# Side-chain swaps in a nanobody against a fungal ADF-H domain

The target was an ADF-H domain-containing protein from Basidiomycota.

Target sequence: MASNSSTIDIPSSVVVRIQKFRLTPSKAAITALVFKIDRKTLTLEIEEELTTGLTCVEDLIQELPENSPRFLIVNYKLNHRDGRVSYPLFLLYWAPQTSPLDLSTLYASALSNFSVKSDVAKVIDVRDAEISTSQLNQRLGA

Starting nanobody, numbered sequentially rather than by an antibody scheme: DVQLVESGGGLVQPGGSLRLSCAASESISRFYRMAWYRQGPGEQRELVAVINIEGNTEYADSVKGRFTISRDNAKNMVYLLMSNLRPEDTAVYYCNRFERSPWGQGTQVTVSS

A model of the two together, with the target as the first chain:
């Protein structure tokens, strides 16, 4: 029926790649998978993998389009106030307010399903096209 | 902010070729993606070609097989080789760090008999 025609497809190959990413060791402070929804096929696909050269979230932001949304799965080195270091995996919902309304709506409609399918429950949304390291660390419980 | 300066545009006959250059004010070796865009008269800016840090490329359907993007990280340069040009390719062409401000002034390409 027509009620299923707007559902964003998240292929099993994408899910498998996220699991591989989760299990792959990295020495970088930040690594990420960048996901785009193909508007013609309504399918979520991996657009890019960011593996080197990112030392802080401000570096990560510089690699994202200013006026277009994306999902990212991010492996992040988190320094806690007590001196502990952890490596949380989170979903960054890049949703700048300057994005076209149809794209913003499309990504918003897919967020919950992607969080479930990726098995990543922590969602950090960024809507004003900026997030500082201190803001991110606070959102992650540090 | 990286400053980007486009050059190499000009007037060319249909079927001709041009090579556009983009000079960056700082090292591009860490930029994951560089791209060329174009804007025709009265049109919105559209993506033409993308090259990522590993050298993988993607092209708009309208230019596939005719245009080639490349990057030279040692020289901080990005290039667009345009072949078999058509009047529809007439536009101002911009180099960019994949949809991020600031934008350069661009370089005009005019394809006319």
């Amino acid at each position: 029926m027509a009620s299923n025609s707007s559902t964003i497809d998240i292929p099993s190959s994408v899910v498998v790649r996220i699991q591989k990413f989760r299990l792959t060791p990295s020495k970088a402070a930040i690594t990420a998978l960048v996901f785009k929804i193909d508007r013609k096929t309504l399918t979520l696909e991996i657009e890019e993998e960011l593996t080197t050269g990112l030392t802080c979230v401000e570096d990560l932001i510089q690699e994202l389009p200013e006026n277009s949304p994306r999902f990212l799965i991010v492996n992040y080195k988190l320094n806690h106030r007590d001196g502990r270091v952890s490596y949380p995996l989170f979903l960054l919902y890049w949703a700048p307010q300057t994005s076209p309304l149809d794209l913003s709506t499309l990504y918003a409609s897919a967020l919950s399903n992607f969080s479930v399918k990726s098995d990543v429950a922590k969602v950090i949304d960024v809507r004003d096209a900026e997030i500082s390291t201190s803001q991110l660390n606070q959102r992650l419980g540090a | 902010d990286v400053q980007l300066v486009e050059s190499g545009g000009g007037l060319v006959q249909p079927g001709g070729s041009l090579r556009l250059s983009c000079a960056a004010s700082e090292s591009i070796s860490r930029f994951y993606r560089m791209a060329w865009y174009r804007q025709g008269p009265g049109e919105q800016r559209e993506l033409v070609a993308v090259i990522n840090i590993e050298g993988n490329t993607e092209y708009a359907d309208s230019v596939k097989g005719r245009f080639t993007i490349s990057r030279d990280n040692a020289k901080n340069m990005v290039y667009l080789l345009m072949s078999n040009l058509r009047p529809e390719d007439t536009a101002v062409y911009y180099c960019n760090r994949f949809e991020r401000s600031p934008w350069g002034q661009g370089t005009q390409v005019t394809v006319s008999s």

Every structure and outcome here was computed, so each verdict came from a prediction and none from an assay.

## CDR3 and the target's loop

We began with lysine in place of the binder's Glu99, in CDR3. This variant's predicted engagement with the target faded sharply against the starting design, our running best. Glu99 had rested against target Pro65 and made a backbone-to-backbone hydrogen bond with target Glu66. With lysine, no reliable binding arrangement emerged. You might expect a positive charge to suit a site so rich in glutamates, but this position apparently had needs of its own.

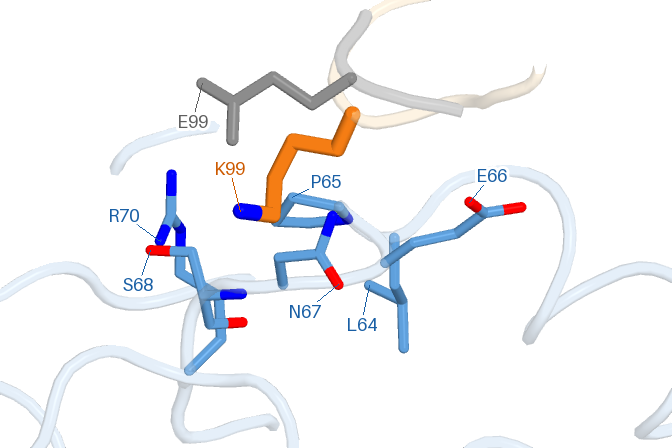
Lysine (orange) in place of Glu99 (gray), laid onto the earlier design's pose, with target residues in blue, including Pro65, Glu66 and Arg70. Throughout, dashed lines are the polar contacts of just the one model drawn; some don't hold up in repeat predictions, and the text doesn't count them.

Next door came tyrosine in place of Phe98. With this swap, affinity was predicted to hold about steady. Phenylalanine had only grazed target Glu47, Pro65 and Arg70, whereas tyrosine lay against Glu47 and hydrogen-bonded to it and to Arg70. Binder Arg33 gained a salt bridge to target Glu48 but lost its bond to the target's Glu63 backbone. Extra contacts did not add up to a better design, and Phe98 stayed.

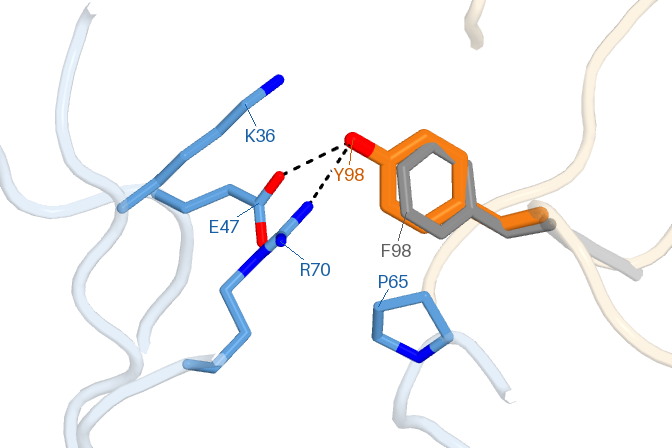
Tyrosine in place of Phe98, with target Glu47, Pro65 and Arg70.

## CDR2 and the target's strand

The next candidate had aspartate in place of Asn52, in CDR2. When this swap was made, predicted binding went far down. Asn52 had sat against Glu48, on a target strand, and hydrogen-bonded to it. The variant could not be placed with confidence. Aspartate has nearly the same shape, but it trades a hydrogen-bond donor for a negative charge, which Glu48 probably repelled.

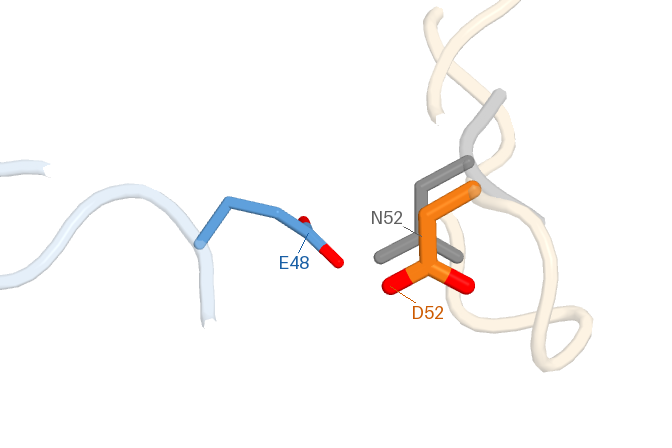
Aspartate in place of Asn52, with target Glu48.

## CDR3 along the target's helix and loop

Then came leucine in place of Arg100, in CDR3. The computed outcome was a greatly destabilized complex. Arginine had hydrogen-bonded to the backbone of target Ile61, Gln62 and Leu64, at the end of a helix. It had also lain against Gln62 and Glu66 and formed a salt bridge with the latter. Leucine offers neither charge nor side-chain donors, which may explain why no convincing complex appeared.

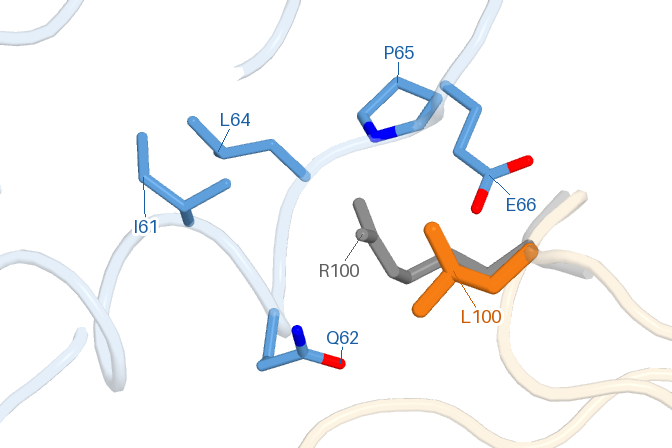
Leucine in place of Arg100, laid onto the earlier design's pose, with target Ile61, Gln62, Leu64 and Glu66.

Another candidate carried asparagine in place of Glu99. Its predicted engagement fell steeply. The contacts with target Pro65 and Glu66 gave way to an uncertain placement. Asparagine is neutral, so added positive charge could not be the whole story here; losing the acid probably mattered too.

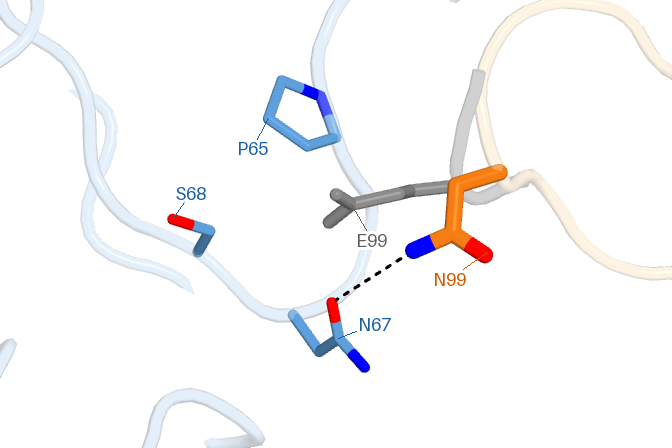
Asparagine in place of Glu99, with target Pro65, Asn67 and Ser68.

We then had arginine in place of Glu99. With the binder carrying it, affinity was expected to fall a long way. Once more, no dependable pose replaced the original fit against target Pro65 and Glu66. This again suggested a preference for an acid, although glutamate's own contacts, which included no salt bridge, did not show why.

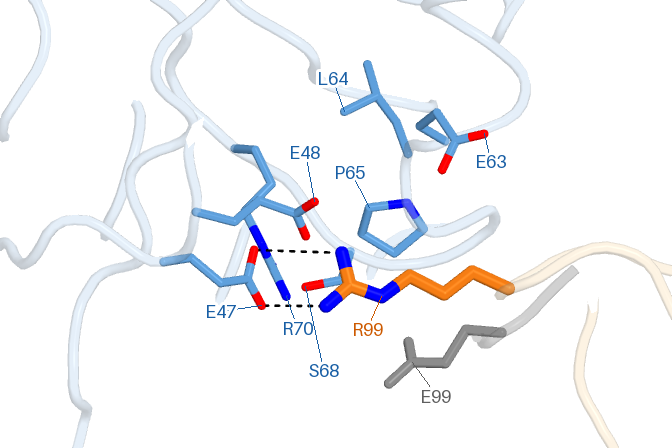
Arginine in place of Glu99, with target residues including Glu47, Pro65, Ser68 and Arg70.

## CDR1 and CDR2 at the target's strand and helix

In CDR1, a candidate had leucine in place of Phe31. With this swap, modelled binding went down. Both side chains only brushed Glu63, on the target's helix, and binder Arg97 even gained a hydrogen bond to the backbone of target Gln62. The contacts did not explain the decline, and Phe31 was kept.

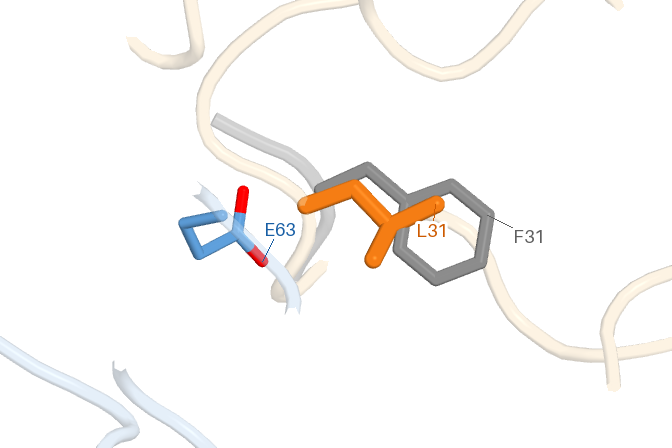
Leucine in place of Phe31, with target Glu63.

One position along came leucine in place of Tyr32. The predicted outcome was a severely destabilized complex. Tyrosine had nestled against target Leu50 and Glu63 and hydrogen-bonded to the backbone of Thr51 and Thr52, while its own backbone bonded to Glu63. The leucine variant found no trustworthy pose. It kept hydrophobic bulk, but presumably missed the ring's reach and the hydroxyl at its tip.

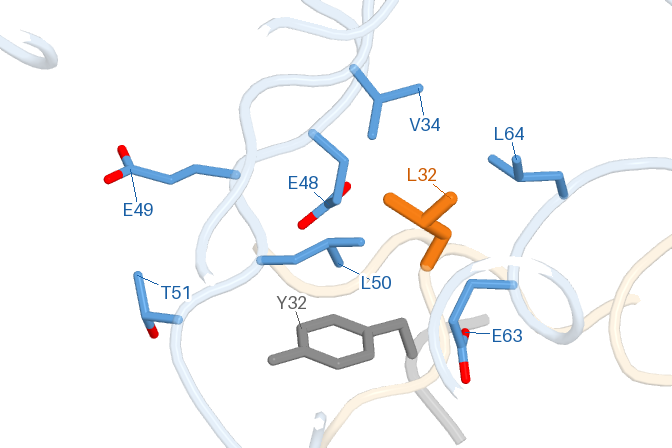
Leucine in place of Tyr32, with target residues including Leu50, Thr51 and Glu63.

Back in CDR2, we had valine in place of Asn52. This variant's computed engagement weakened greatly, and its position on the target was left unresolved. Valine brings no charge to repel target Glu48, yet its side chain cannot hydrogen-bond to it either. Taken with aspartate, this pointed to asparagine's donor group as the likely requirement.

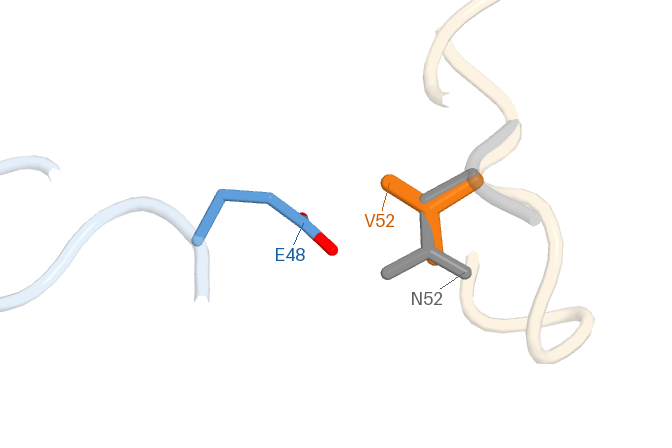
Valine in place of Asn52, laid onto the earlier design's pose, with target Glu48.

The following candidate had arginine in place of Tyr32. With this swap, affinity was predicted to drop heavily. Tyrosine's fit between target Leu50 and Glu63 was succeeded by no credible arrangement. Arginine has length and donors, but it is flexible and charged. Together with leucine, it suggested that this spot needed a rigid ring and a polar tip in the same side chain.

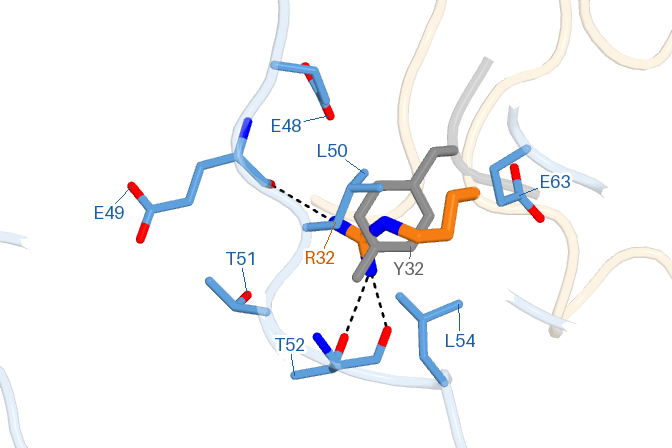
Arginine in place of Tyr32, with target residues including Leu50, Thr51, Thr52 and Glu63.

## CDR3 around target Pro65 and Glu66

Next was alanine in place of Arg100. When this swap was made, expected binding plunged, and the binder had no well-defined pose. A methyl group cannot supply arginine's backbone hydrogen bonds or its salt bridge to target Glu66. Since small alanine fared like bulkier leucine, the missing polar chemistry seemed a likelier cause than crowding.

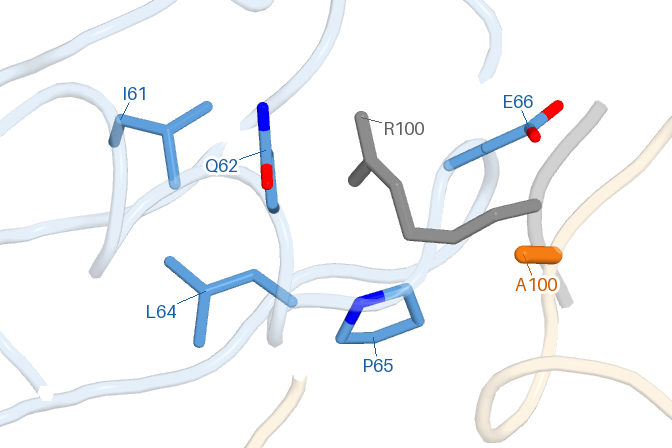
Alanine in place of Arg100, with target Ile61, Gln62, Leu64 and Glu66.

Then came aspartate in place of Glu99. The computed outcome was a more stable complex, and this candidate became the running best. Aspartate preserved the contact with target Pro65 and the backbone bond with Glu66. It also settled against target Asn67, hydrogen-bonding to both its side chain and its backbone. Elsewhere, binder Tyr32 added a hydrogen bond to target Thr52, and the framework's Asp61 formed a salt bridge with target Lys40. Being shorter by a methylene apparently put the same charge where the loop could receive it.

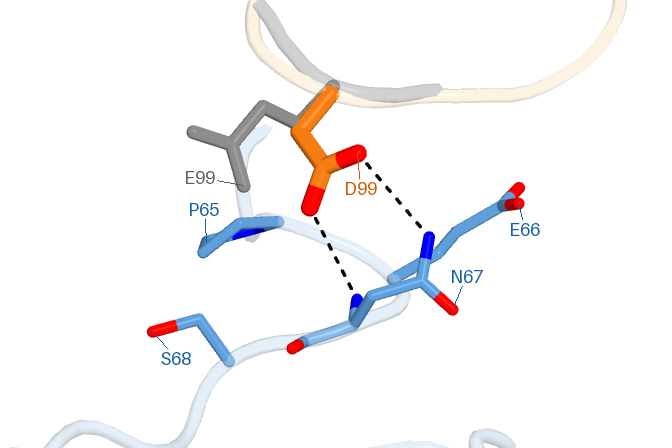
Aspartate in place of Glu99, with target Pro65, Glu66, Asn67 and Ser68.

On that new background, we had glutamine in place of Asp99. The variant's predicted engagement dropped far below the running best. Glutamine still met target Pro65 and Glu66 but let go of Asn67. The bridge from binder Asp61 to target Lys40 vanished, as did the packing of binder Phe98 on Pro65 and of Arg100 on Glu66. A longer, neutral side chain seemed to loosen contacts well beyond its own.

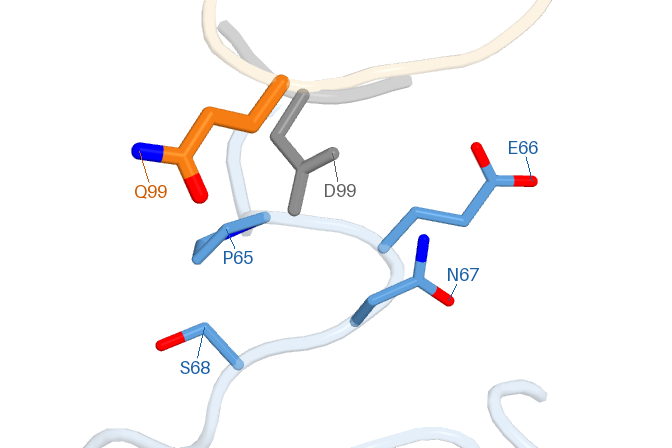
Glutamine in place of Asp99, with target Pro65, Glu66, Asn67 and Ser68.

## Charged side chains in CDR1 and CDR2

In CDR1, a candidate carried phenylalanine in place of Arg33. With this swap, affinity was predicted to fall drastically. Arg33 had linked the target's strand and helix, through a salt bridge to Glu47 and a hydrogen bond to the Glu63 backbone. An uncharged ring can make neither, the probable reason that no reliable pose was found.

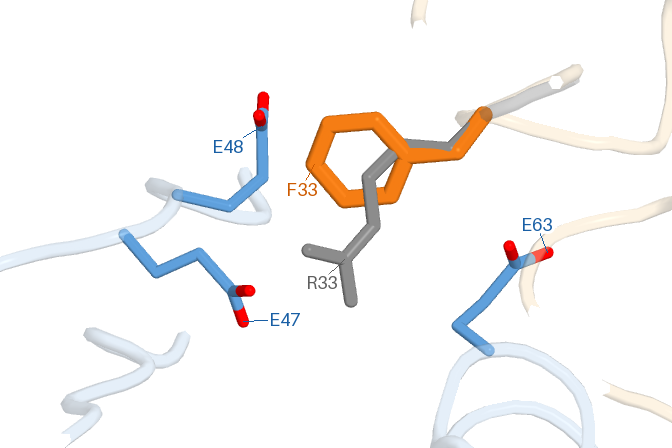
Phenylalanine in place of Arg33, laid onto the earlier design's pose, with target Glu47, Glu48 and Glu63.

In CDR2 came glycine in place of Glu54. When this swap was made, predicted binding went up, and the candidate became the running best, with Asp99 retained. Neither residue touched the target consistently, and the only new contact was binder Arg100 leaning on target Leu64. The contacts therefore explained little. Removing an acid may have eased long-range repulsion from the acidic site, or glycine may have let CDR2 relax.

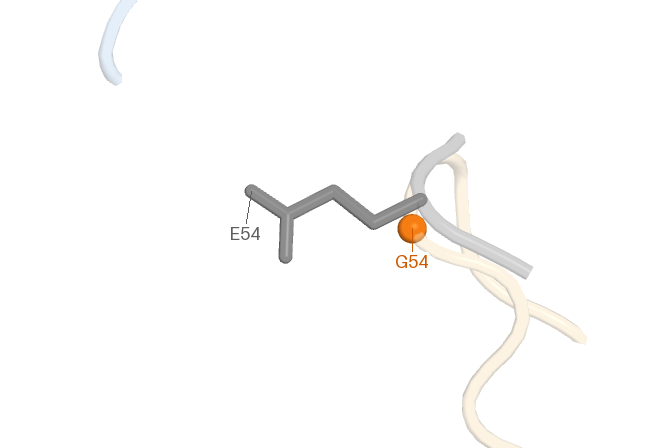
Glycine in place of Glu54, with no target residue close enough to be drawn.

## CDR3 at the junction of helix and loop

With Gly54 carried forward, we had serine in place of Asp99. The predicted outcome was a much less stable complex. Serine kept the contacts with target Pro65 and Glu66 and a hydrogen bond to Asn67, but no longer packed against Asn67 or bonded to its backbone. Binder Arg97 slipped off target Gln62, and Arg100 lost its bond to that residue's backbone and its packing on Leu64. Being short and polar was apparently not enough without the carboxylate.

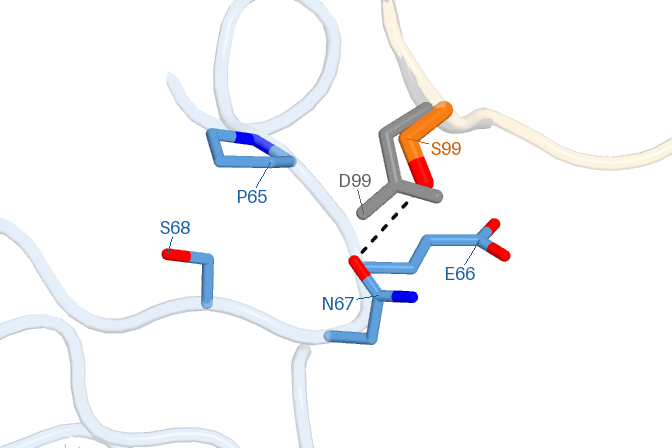
Serine in place of Asp99, with target Pro65, Glu66, Asn67 and Ser68.

Another candidate had asparagine in place of Arg100. Its modelled engagement faded, and arginine stayed. Asparagine still hydrogen-bonded to the backbone of target Leu64 and lay against Glu66, but the salt bridge and the bonds to Ile61 and Gln62 were gone. Its amide probably did part of arginine's job. The decline was milder than with leucine or alanine, though those had been tried on the starting design.

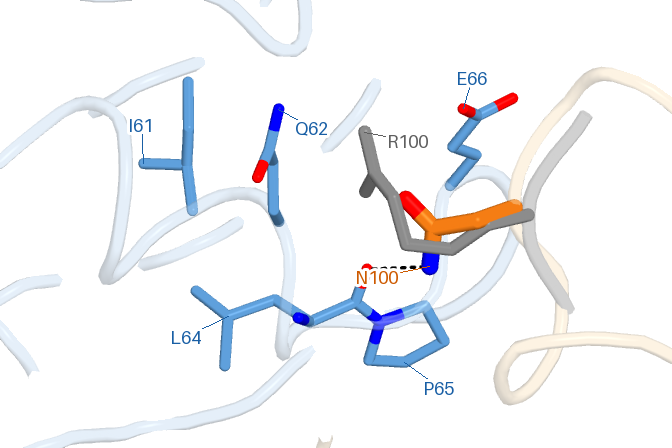
Asparagine in place of Arg100, with target Ile61, Gln62, Leu64 and Glu66.

## What the predictions favored

The best design overall had aspartate in place of Glu99 and glycine in place of Glu54. It was predicted to bind far better than the start, with a confidently modelled interface.

Its sequence: DVQLVESGGGLVQPGGSLRLSCAASESISRFYRMAWYRQGPGEQRELVAVINIGGNTEYADSVKGRFTISRDNAKNMVYLLMSNLRPEDTAVYYCNRFDRSPWGQGTQVTVSS

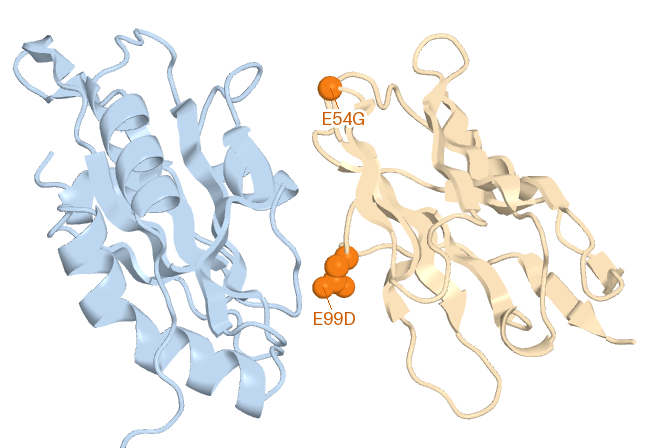
The whole final complex, with the target pale blue, the binder pale orange and the side chains that differ from the start as orange spheres.

The predictions favored a binder that met this acidic site with well-placed positive charges and hydrogen-bond donors. Binder Arg33 paired with target Glu47, while Arg100 paired with Glu66 and reached the backbone at the helix end. Position 32 favored a ring with a hydroxyl, to lie on target Leu50 and bond to Thr51 and Thr52. Position 52 favored a neutral donor facing target Glu48. Binder Arg97, Ser101 and Asp61 added contacts with target Glu63, Glu66 and Lys40 respectively, but were never swapped.

Position 99 was the exception, favoring a short acid against target Pro65 and Asn67. At the margins, glycine was preferred to glutamate at 54 and phenylalanine to leucine at 31, while either phenylalanine or tyrosine served at 98. The predictions argued against hydrophobic replacements for Arg33, Asn52 or Arg100, against giving up Tyr32, against an acid facing target Glu48, and against neutral or basic side chains at 99, however acidic the target looked overall.